# Editing an antibody Fv against an ASCH domain protein

The target was an ASCH domain-containing protein from Alphaproteobacteria, possibly one domain of a longer chain.

Target sequence: MTVPPAATPCRALSIKQPWAHHIVCGRKDVENRSWNTAYRGTLLVHAARSTAEDPDLIRRLDLPLGGIVGAVDVVECVTDHPSPWFFGPIGWVLANPRPLPFTLCRGRLGLFTPDLTARQWETIAVALTAGAGAS

Its site combined helical residues, including W19 and H22, with loops spanning G26 to D29 and D80 to F87, and neighbouring strands.

Starting Fv: VH: EVKLEESGAELVRPGASVTLSCAASGYIFTFYAIHWVKQPPVGGLEWIGTLMPFKNKTAYNQNFKGRATLTADKSSSTAYMELRSLTSEDSAVYYCTRFYFTNKRYGRVWVFGYWGQGTSVTVSS VL: DIQMTQSPSSLSASLGGKVTITCQSSQDLKKYVGWYQHKPGKGPRLLIHYASTLGPDIPSRFSGSGSGRDYSFSISNLEPEDTATYYCLQARSKLFTFGAGTKLELK

Co-folded model of the target and the binder:
Amino acid sequence: MTVPPAATPCRALSIKQPWAHHIVCGRKDVENRSWNTAYRGTLLVHAARSTAEDPDLIRRLDLPLGGIVGAVDVVECVTDHPSPWFFGPIGWVLANPRPLPFTLCRGRLGLFTPDLTARQWETIAVALTAGAGAS
Amino acid sequence: EVKLEESGAELVRPGASVTLSCAASGYIFTFYAIHWVKQPPVGGLEWIGTLMPFKNKTAYNQNFKGRATLTADKSSSTAYMELRSLTSEDSAVYYCTRFYFTNKRYGRVWVFGYWGQGTSVTVSS
Amino acid sequence: DIQMTQSPSSLSASLGGKVTITCQSSQDLKKYVGWYQHKPGKGPRLLIHYASTLGPDIPSRFSGSGSGRDYSFSISNLEPEDTATYYCLQARSKLFTFGAGTKLELK
């Protein structure tokens, strides 16, 4: 298996649970940030290690922490959106949510390229291409 | 099955306040917003406001700002709307509603797809 | 706020016939338009979303079309149960706006 050449610079965003779970399952379609981005297309969803947002739900659902949990597509950035998940000031509009195999990795502030092994990248790349036949 | 059960009819005097309730079942209450819509006896539907229960985040129609307050009790999965300083113009049926949406690869469309049965409020001297 | 102008305000039509209702908005809605049926004593019922997509379990005799600021909704093969008030809704902005409604009566 080889890393897909056109998708090699897949960026990630670190998101606290349970919001990462809501994004990957398709319930949460807007990620709120104080900053805009020109980044579009595949975004890896990294679940942050913090449980502070809702420790009881995180434990009850056994939500994964500290790694990549899925992917979405960044479609646009907006300052107004009908989603009840939009709070502003900038909403990143997300589409095409899909789970990925959990891949432990360190998160970073902002958009980042995950520091993964070749094997980990291969697993992600296979999962991203297989999703086209599974949906 | 998603179900929104609203409180019973209210008869109130002008100047008073009323609190309407909307008990939700069939889904995880904190995962979805509750919206409120007014149907007056004459005229059309009017959106009042939106509450996201997890953070108590709200948005209001300007016509109701300052007179309507949306709250929720997460432990009972119940949303509330308080209307204050009632006049005869507030006599109406009030609905709670939740979005329905589909997960399409082209994105999501937000629509009011699940509705309560409505609560009649009559304001009279 | 986005303004919605719905017409006509009322309609009378025959069983088995067809009606068309329109909504114009003050801004481009990018197809974020829904159509609702409302009967007395019941909550509103979603018929159409995204201008033209049928809601769940909605018969194909209901249809919608349009783009930009101009949208249409039609009912064909009218049945007695279609007596109701119909509303468009813009869902382009968080400050949602309904049209004024169209009361449909069957002869």
């Amino acid at each position: 298996m080889t890393v897909p050449p056109a998708a090699t610079p897949c960026r990630a965003l670190s998101i606290k649970q349970p919001w990462a779970h809501h994004i990957v399952c398709g319930r949460k379609d807007v990620e709120n940030r104080s900053w805009n981005t020109a980044y579009r297309g595949t975004l890896l969803v990294h679940a942050a290690r913090s449980t502070a947002e809702d420790p009881d739900l995180i434990r009850r659902l056994d939500l994964p922490l500290g790694g990549i949990v899925g992917a979405v597509d960044v479609v646009e950035c907006v300052t107004d959106h009908p989603s009840p998940w939009f709070f502003g000031p900038i909403g990143w509009v997300l589409a095409n949510p899909r789970p990925l195999p959990f891949t432990l990795c360190r998160g970073r502030l902002g958009l980042f390229t995950p520091d993964l092994t070749a094997r980990q990248w291969e697993t992600i790349a296979v999962a991203l291409t297989a999703g086209a036949g599974a949906s | 099955e998603v179900k929104l059960e609203e409180s019973g009819a209210e008869l109130v005097r002008p100047g008073a306040s009323v609190t309407l309730s909307c008990a939700a079942s069939g889904y995880i209450f904190t995962f979805y917003a509750i919206h409120w819509v007014k149907q007056p006896p004459v005229g059309g539907l009017e959106w009042i406001g939106t509450l996201m229960p997890f953070k108590n985040k709200t948005a209001y129609n300007q016509n109701f700002k300052g007179r309507a307050t949306l709250t929720a009790d997460k432990s009972s999965s119940t949303a509330y709307m308080e209307l204050r300083s009632l006049t005869s113009e507030d006599s109406a049926v009030y609905y709670c509603t939740r979005f329905y949406f589909t997960n399409k690869r082209y994105g999501r469309v937000w629509v009011f797809g699940y509705w309560g049965q409505g609560t009649s409020v009559t304001v009279s001297s | 706020d986005i303004q919605m102008t719905q017409s006509p305000s009322s309609l009378s039509a025959s069983l088995g016939g067809k009606v068309t209702i329109t909504c114009q908005s003050s801004q481009d809605l990018k197809k974020y338009v829904g159509w609702y049926q409302h009967k007395p004593g019941k909550g509103p019922r979603l018929l159409i979303h995204y201008a033209s997509t049928l809601g769940p379990d909605i018969p194909s005799r209901f249809s919608g079309s349009g783009s930009g600021r101009d949208y249409s909704f039609s009912i064909s093969n009218l049945e007695p149960e279609d007596t109701a008030t119909y509303y468009c809704l813009q869902a382009r902005s968080k400050l949602f706006t309904f049209g004024a409604g169209t009361k449909l009566e069957l002869k």

Binder residues are marked VH or VL, and unmarked residues belong to the target. Numbering is sequential along each chain. All structures and outcomes came from comparing computed models, not from measurement. Each trial modified the template, the best design up to that point.

## Trial 1: VH A33E

VH A33E put glutamate in place of a CDR-H1 alanine that rested against P84. The edit was predicted to be severely damaging. No reliable binding pose emerged, perhaps because a larger, charged side chain fitted poorly against the nonpolar proline ring.

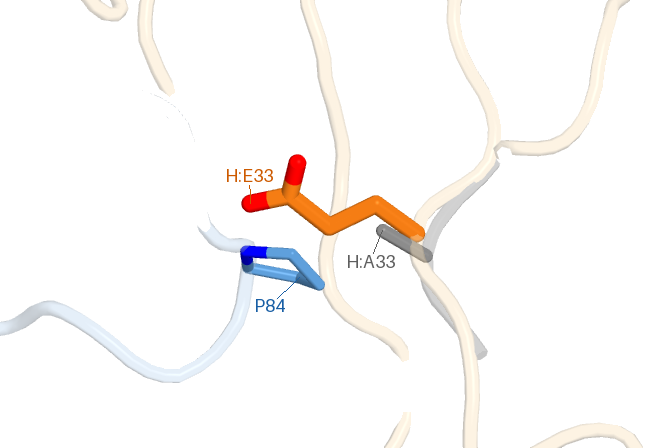
VH A33E beside P84, with the old side chain gray, the new one orange and target residues blue. Here and below, any dashes link polar atoms that lie close in one sampled model; the text counts only contacts that most of the models share.

## Trial 2: VH F99L + VL A91T

VH F99, in CDR-H3, lay against P84, while VL A91, in CDR-L3, grazed P82. Changing them to leucine and threonine was predicted to be tolerated, and the template stayed. Both contacts persisted, suggesting that leucine could cover P84 adequately, although the VH K55 salt bridge to E53 and the VH F101 contact with R27 disappeared.

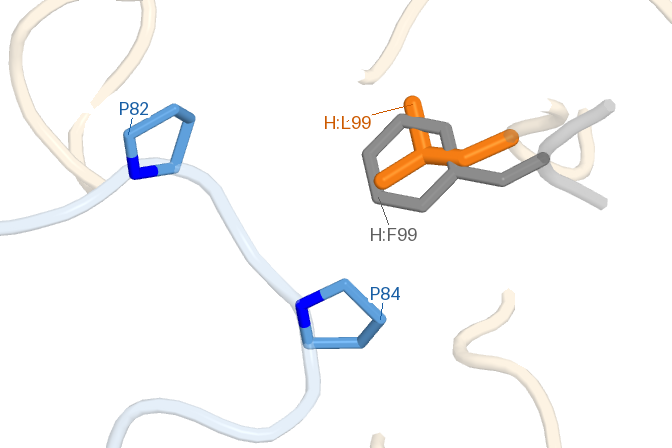
VH F99L with P82 and P84.

## Trial 3: VH K57D + VL K94F

Two lysines were replaced: VH K57, which leaned on F87 from CDR-H2, and VL K94, which hydrogen-bonded to the F86 backbone from CDR-L3. In the prediction, the pair was highly damaging and left the binding pose uncertain. Aspartate lacks lysine's long hydrocarbon stem and a phenyl ring cannot donate that hydrogen bond, so either edit could have contributed.

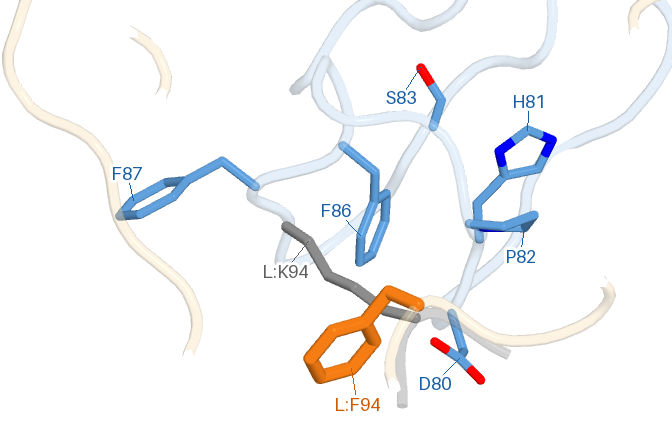
VL K94F with D80 to S83, F86 and F87.

## Trial 4: VL S93P

Proline replaced VL S93, a CDR-L3 residue hydrogen-bonded to D80. The predicted effect was severely damaging, and the Fv could not be placed with confidence. Proline has no backbone NH and restricts backbone rotation, so it may have distorted the loop.

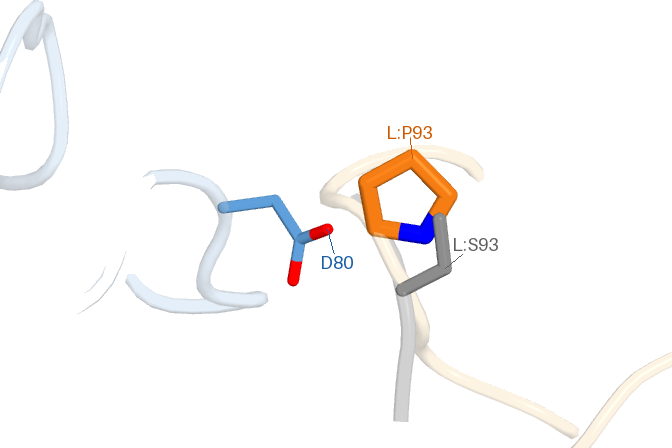
VL S93P beside D80.

## Trial 5: VL K94F

VL K94F, now alone, removed the lysine that bonded to the F86 backbone. This was predicted to be damaging, again without a dependable pose. The lysine's polar contact therefore seemed important, and the larger setback in trial 3 suggested that VH K57D had added harm of its own.

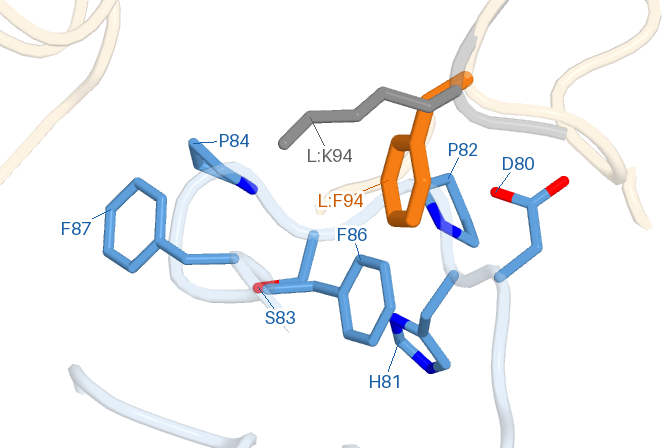
VL K94F laid onto the template's pose, with D80 to P84, F86 and F87.

## Trial 6: VL S93K

VL S93K exchanged the serine bonded to D80 for lysine. It was predicted to be tolerated but was not carried forward. The lysine only brushed P82, while VH F54 gained contacts with W85 and F87. The D80 bond thus appeared dispensable, pointing to backbone geometry as proline's likelier fault.

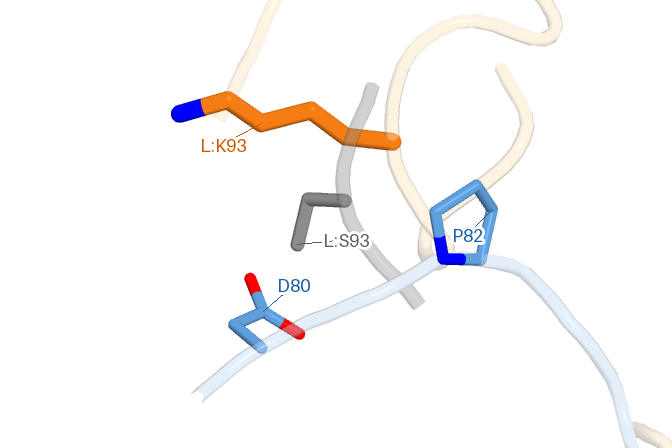
VL S93K with D80 and P82.

## Trial 7: VH A33L

Leucine took the place of VH A33, the alanine against P84. The prediction marked this edit as damaging and offered no trustworthy pose. Since leucine is uncharged, bulk alone was probably a liability here.

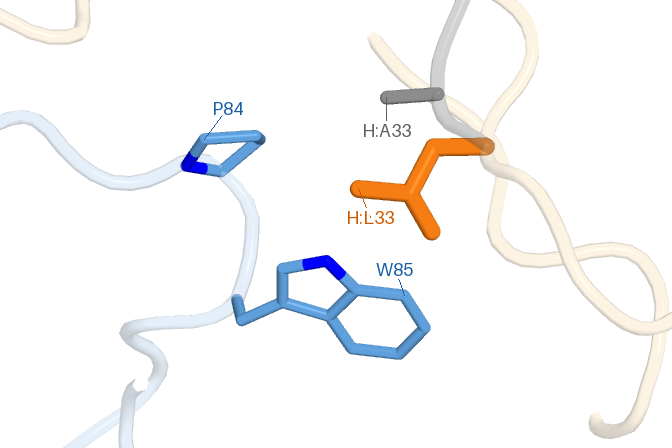
VH A33L with P84 and W85.

## Trial 8: VH A33Y + VH K57N

VH A33Y + VH K57N altered the residues touching P84 and F87, respectively. Together they were predicted to be strongly damaging, and no convincing complex formed. Crowding by tyrosine would agree with the earlier VH A33 results, but the two effects could not be separated.

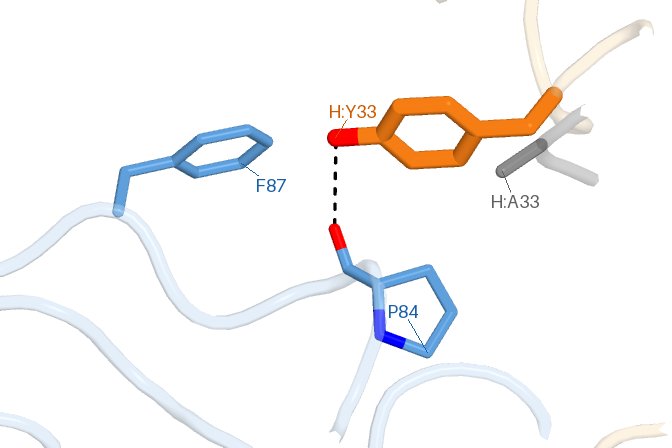
VH A33Y with P84 and F87.

## Trial 9: VH K55T + VH F99L

Threonine replaced VH K55, the CDR-H2 lysine paired with E53, and leucine again replaced VH F99 against P84. Predicted to be highly advantageous, this combination became the template.

VH T55 settled against W19 and F87, and VH L99 still met P84. VH F54 gained H22 and W85, while VH F31 lost L57, and VH Y32 and VH F101 lost R27. A short, branched threonine may have seated CDR-H2 better on the aromatic patch. Trial 2 hinted that the leucine mattered less, but neither edit was tested alone.

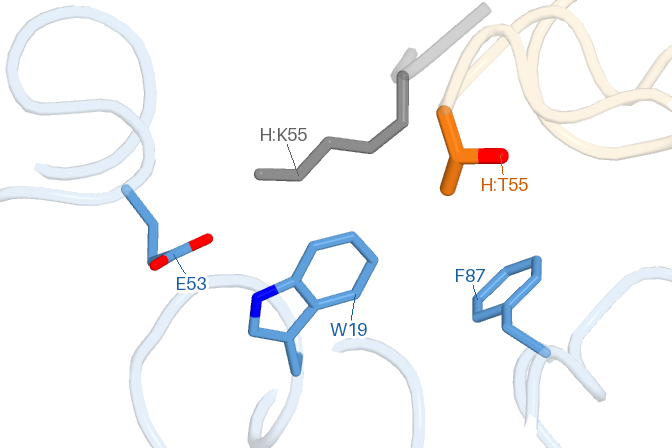
VH K55T with W19, E53 and F87.

## Trial 10: VH F54V + VL F96Y

Valine replaced VH F54, which contacted W19, H22 and W85, and tyrosine replaced VL F96, which covered P82 from CDR-L3. The modelled outcome was severely damaging, with no credible pose. Valine may have left a gap in the aromatic patch, or the added hydroxyl may have fitted badly near P82.

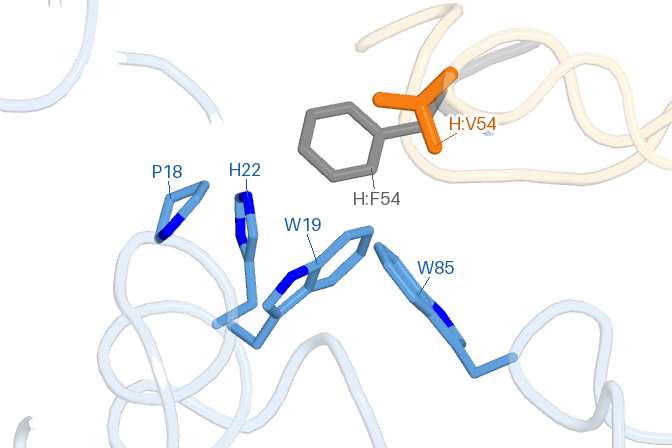
VH F54V laid onto the template's pose, with P18, W19, H22 and W85.

## Trial 11: VH W110Y

VH W110Y changed a CDR-H3 tryptophan that hydrogen-bonded to D29 and lay across D29, P82, S83 and P84. The edit was predicted to be advantageous and joined the template. Tyrosine preserved those contacts and added a hydrogen bond to S83. Its hydroxyl, able both to donate and to accept, probably helped bridge the two target loops.

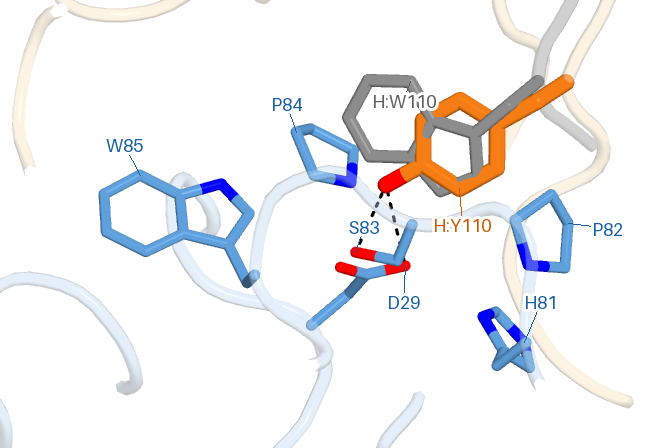
VH W110Y with D29 and H81 to W85.

## Trial 12: VH A33E

VH A33E was repeated on the newer template, where alanine still touched P84. Once more it was predicted to be damaging. This time glutamate held the P84 contact, but VH F54 lost H22 and VL K94 lost its bond to the F86 backbone. Accommodating the larger residue apparently disturbed both chains' contacts.

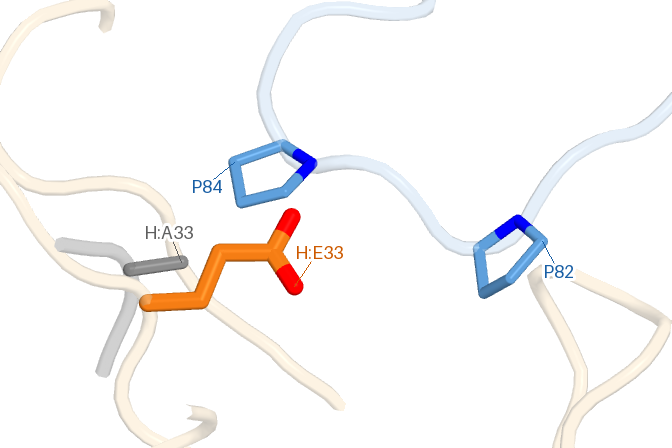
VH A33E with P82 and P84.

## Trial 13: VH Y110N

Asparagine replaced VH Y110, which bonded to D29 and S83 and covered P82 to P84. The computed effect was strongly damaging. Asparagine kept only the D29 bond, and the pose shifted: VH F31 gained H22 and VH Y32 gained R27, while VH F54 lost H22 and W85, and VL K94 lost its bond to the S83 backbone. The ring's packing seemed necessary to hold the Fv in position.

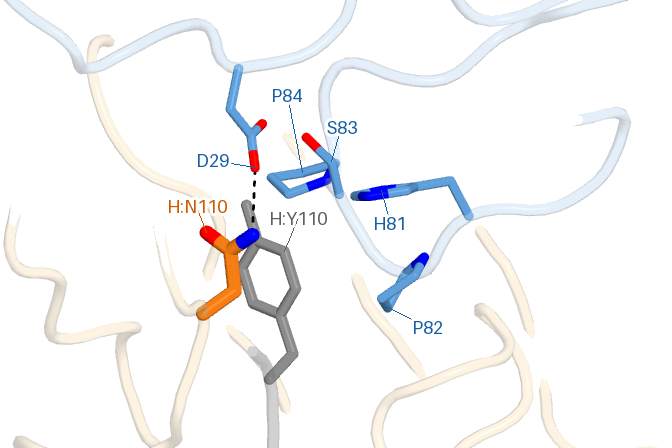
VH Y110N with D29 and H81 to P84.

## Trial 14: VH F54Y

VH F54Y added a hydroxyl to the CDR-H2 ring lying among W19, H22 and W85. This was predicted to be advantageous, and the template was updated. Tyrosine retained all three contacts and hydrogen-bonded to H22, so the gain likely came from satisfying the histidine without sacrificing aromatic packing.

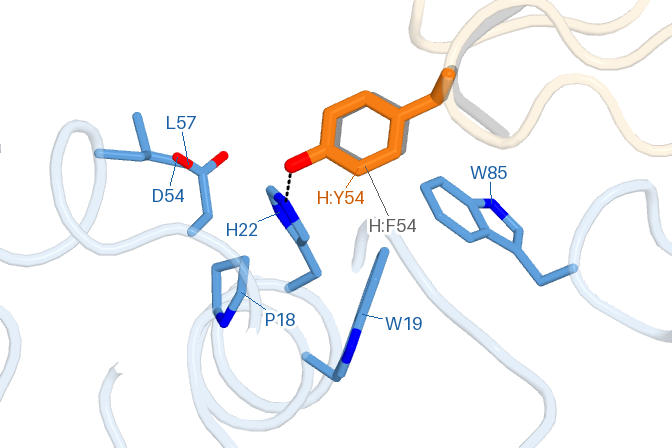
VH F54Y with P18, W19, H22, D54, L57 and W85.

## Trial 15: VH M52N

VH M52, which touched P84 and W85 from CDR-H2, became asparagine. The edit was tolerated in the prediction but not adopted. Asparagine lost W85, stayed against P84 and bonded to its backbone. Elsewhere, VH T55 gained W85, VH R108 formed a salt bridge with D29, and the VL K94 backbone bonded to that of H81. These gains may have offset the lost packing.

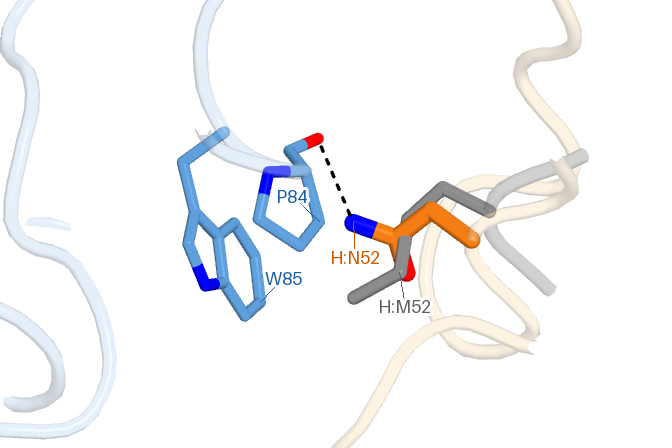
VH M52N with P84 and W85.

## Trial 16: VL L29I

VL L29I altered a CDR-L1 leucine that made no lasting target contact. It was predicted to be neutral, leaving the template unchanged. Isoleucine did not engage the target either, which probably explained the result.

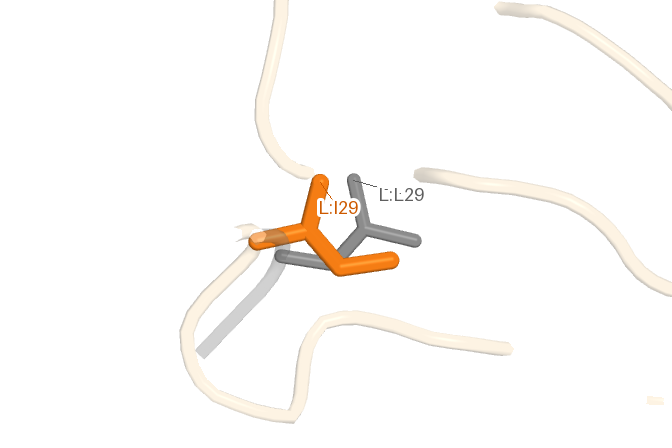
VL L29I, with no target residue near enough to draw.

## What the target wanted

The best design carried VH F54Y + VH K55T + VH F99L + VH W110Y. Together these were predicted to be highly advantageous over the start, with a confidently modelled interface.

Final Fv: VH: EVKLEESGAELVRPGASVTLSCAASGYIFTFYAIHWVKQPPVGGLEWIGTLMPYTNKTAYNQNFKGRATLTADKSSSTAYMELRSLTSEDSAVYYCTRLYFTNKRYGRVYVFGYWGQGTSVTVSS VL: DIQMTQSPSSLSASLGGKVTITCQSSQDLKKYVGWYQHKPGKGPRLLIHYASTLGPDIPSRFSGSGSGRDYSFSISNLEPEDTATYYCLQARSKLFTFGAGTKLELK

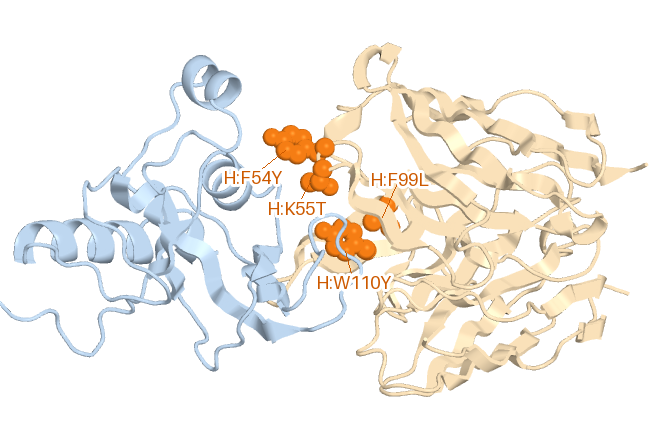
The final complex, with the target pale blue, the binder pale orange and the changed side chains as orange spheres.

The predictions favoured two tyrosines that combined packing with hydrogen bonding: VH Y54 among W19, H22 and W85, and VH Y110 between D29 and the H81 to P84 stretch. They also favoured a small VH A33 against P84, VL K94 bonding to the target backbone, and VH T55 with VH L99 as a pair. Further packing came from VH F31 on H22 and R27, VH K57 on F87 and VL F96 on P82. VH R108 bonded to the G26 and R27 backbone, while VL K30 and VL R92 formed salt bridges with E76.

The models allowed asparagine at VH 52 and lysine at VL 93. They disfavoured larger residues at VH 33, proline at VL 93, phenylalanine at VL 94 and loss of the ring at VH 110.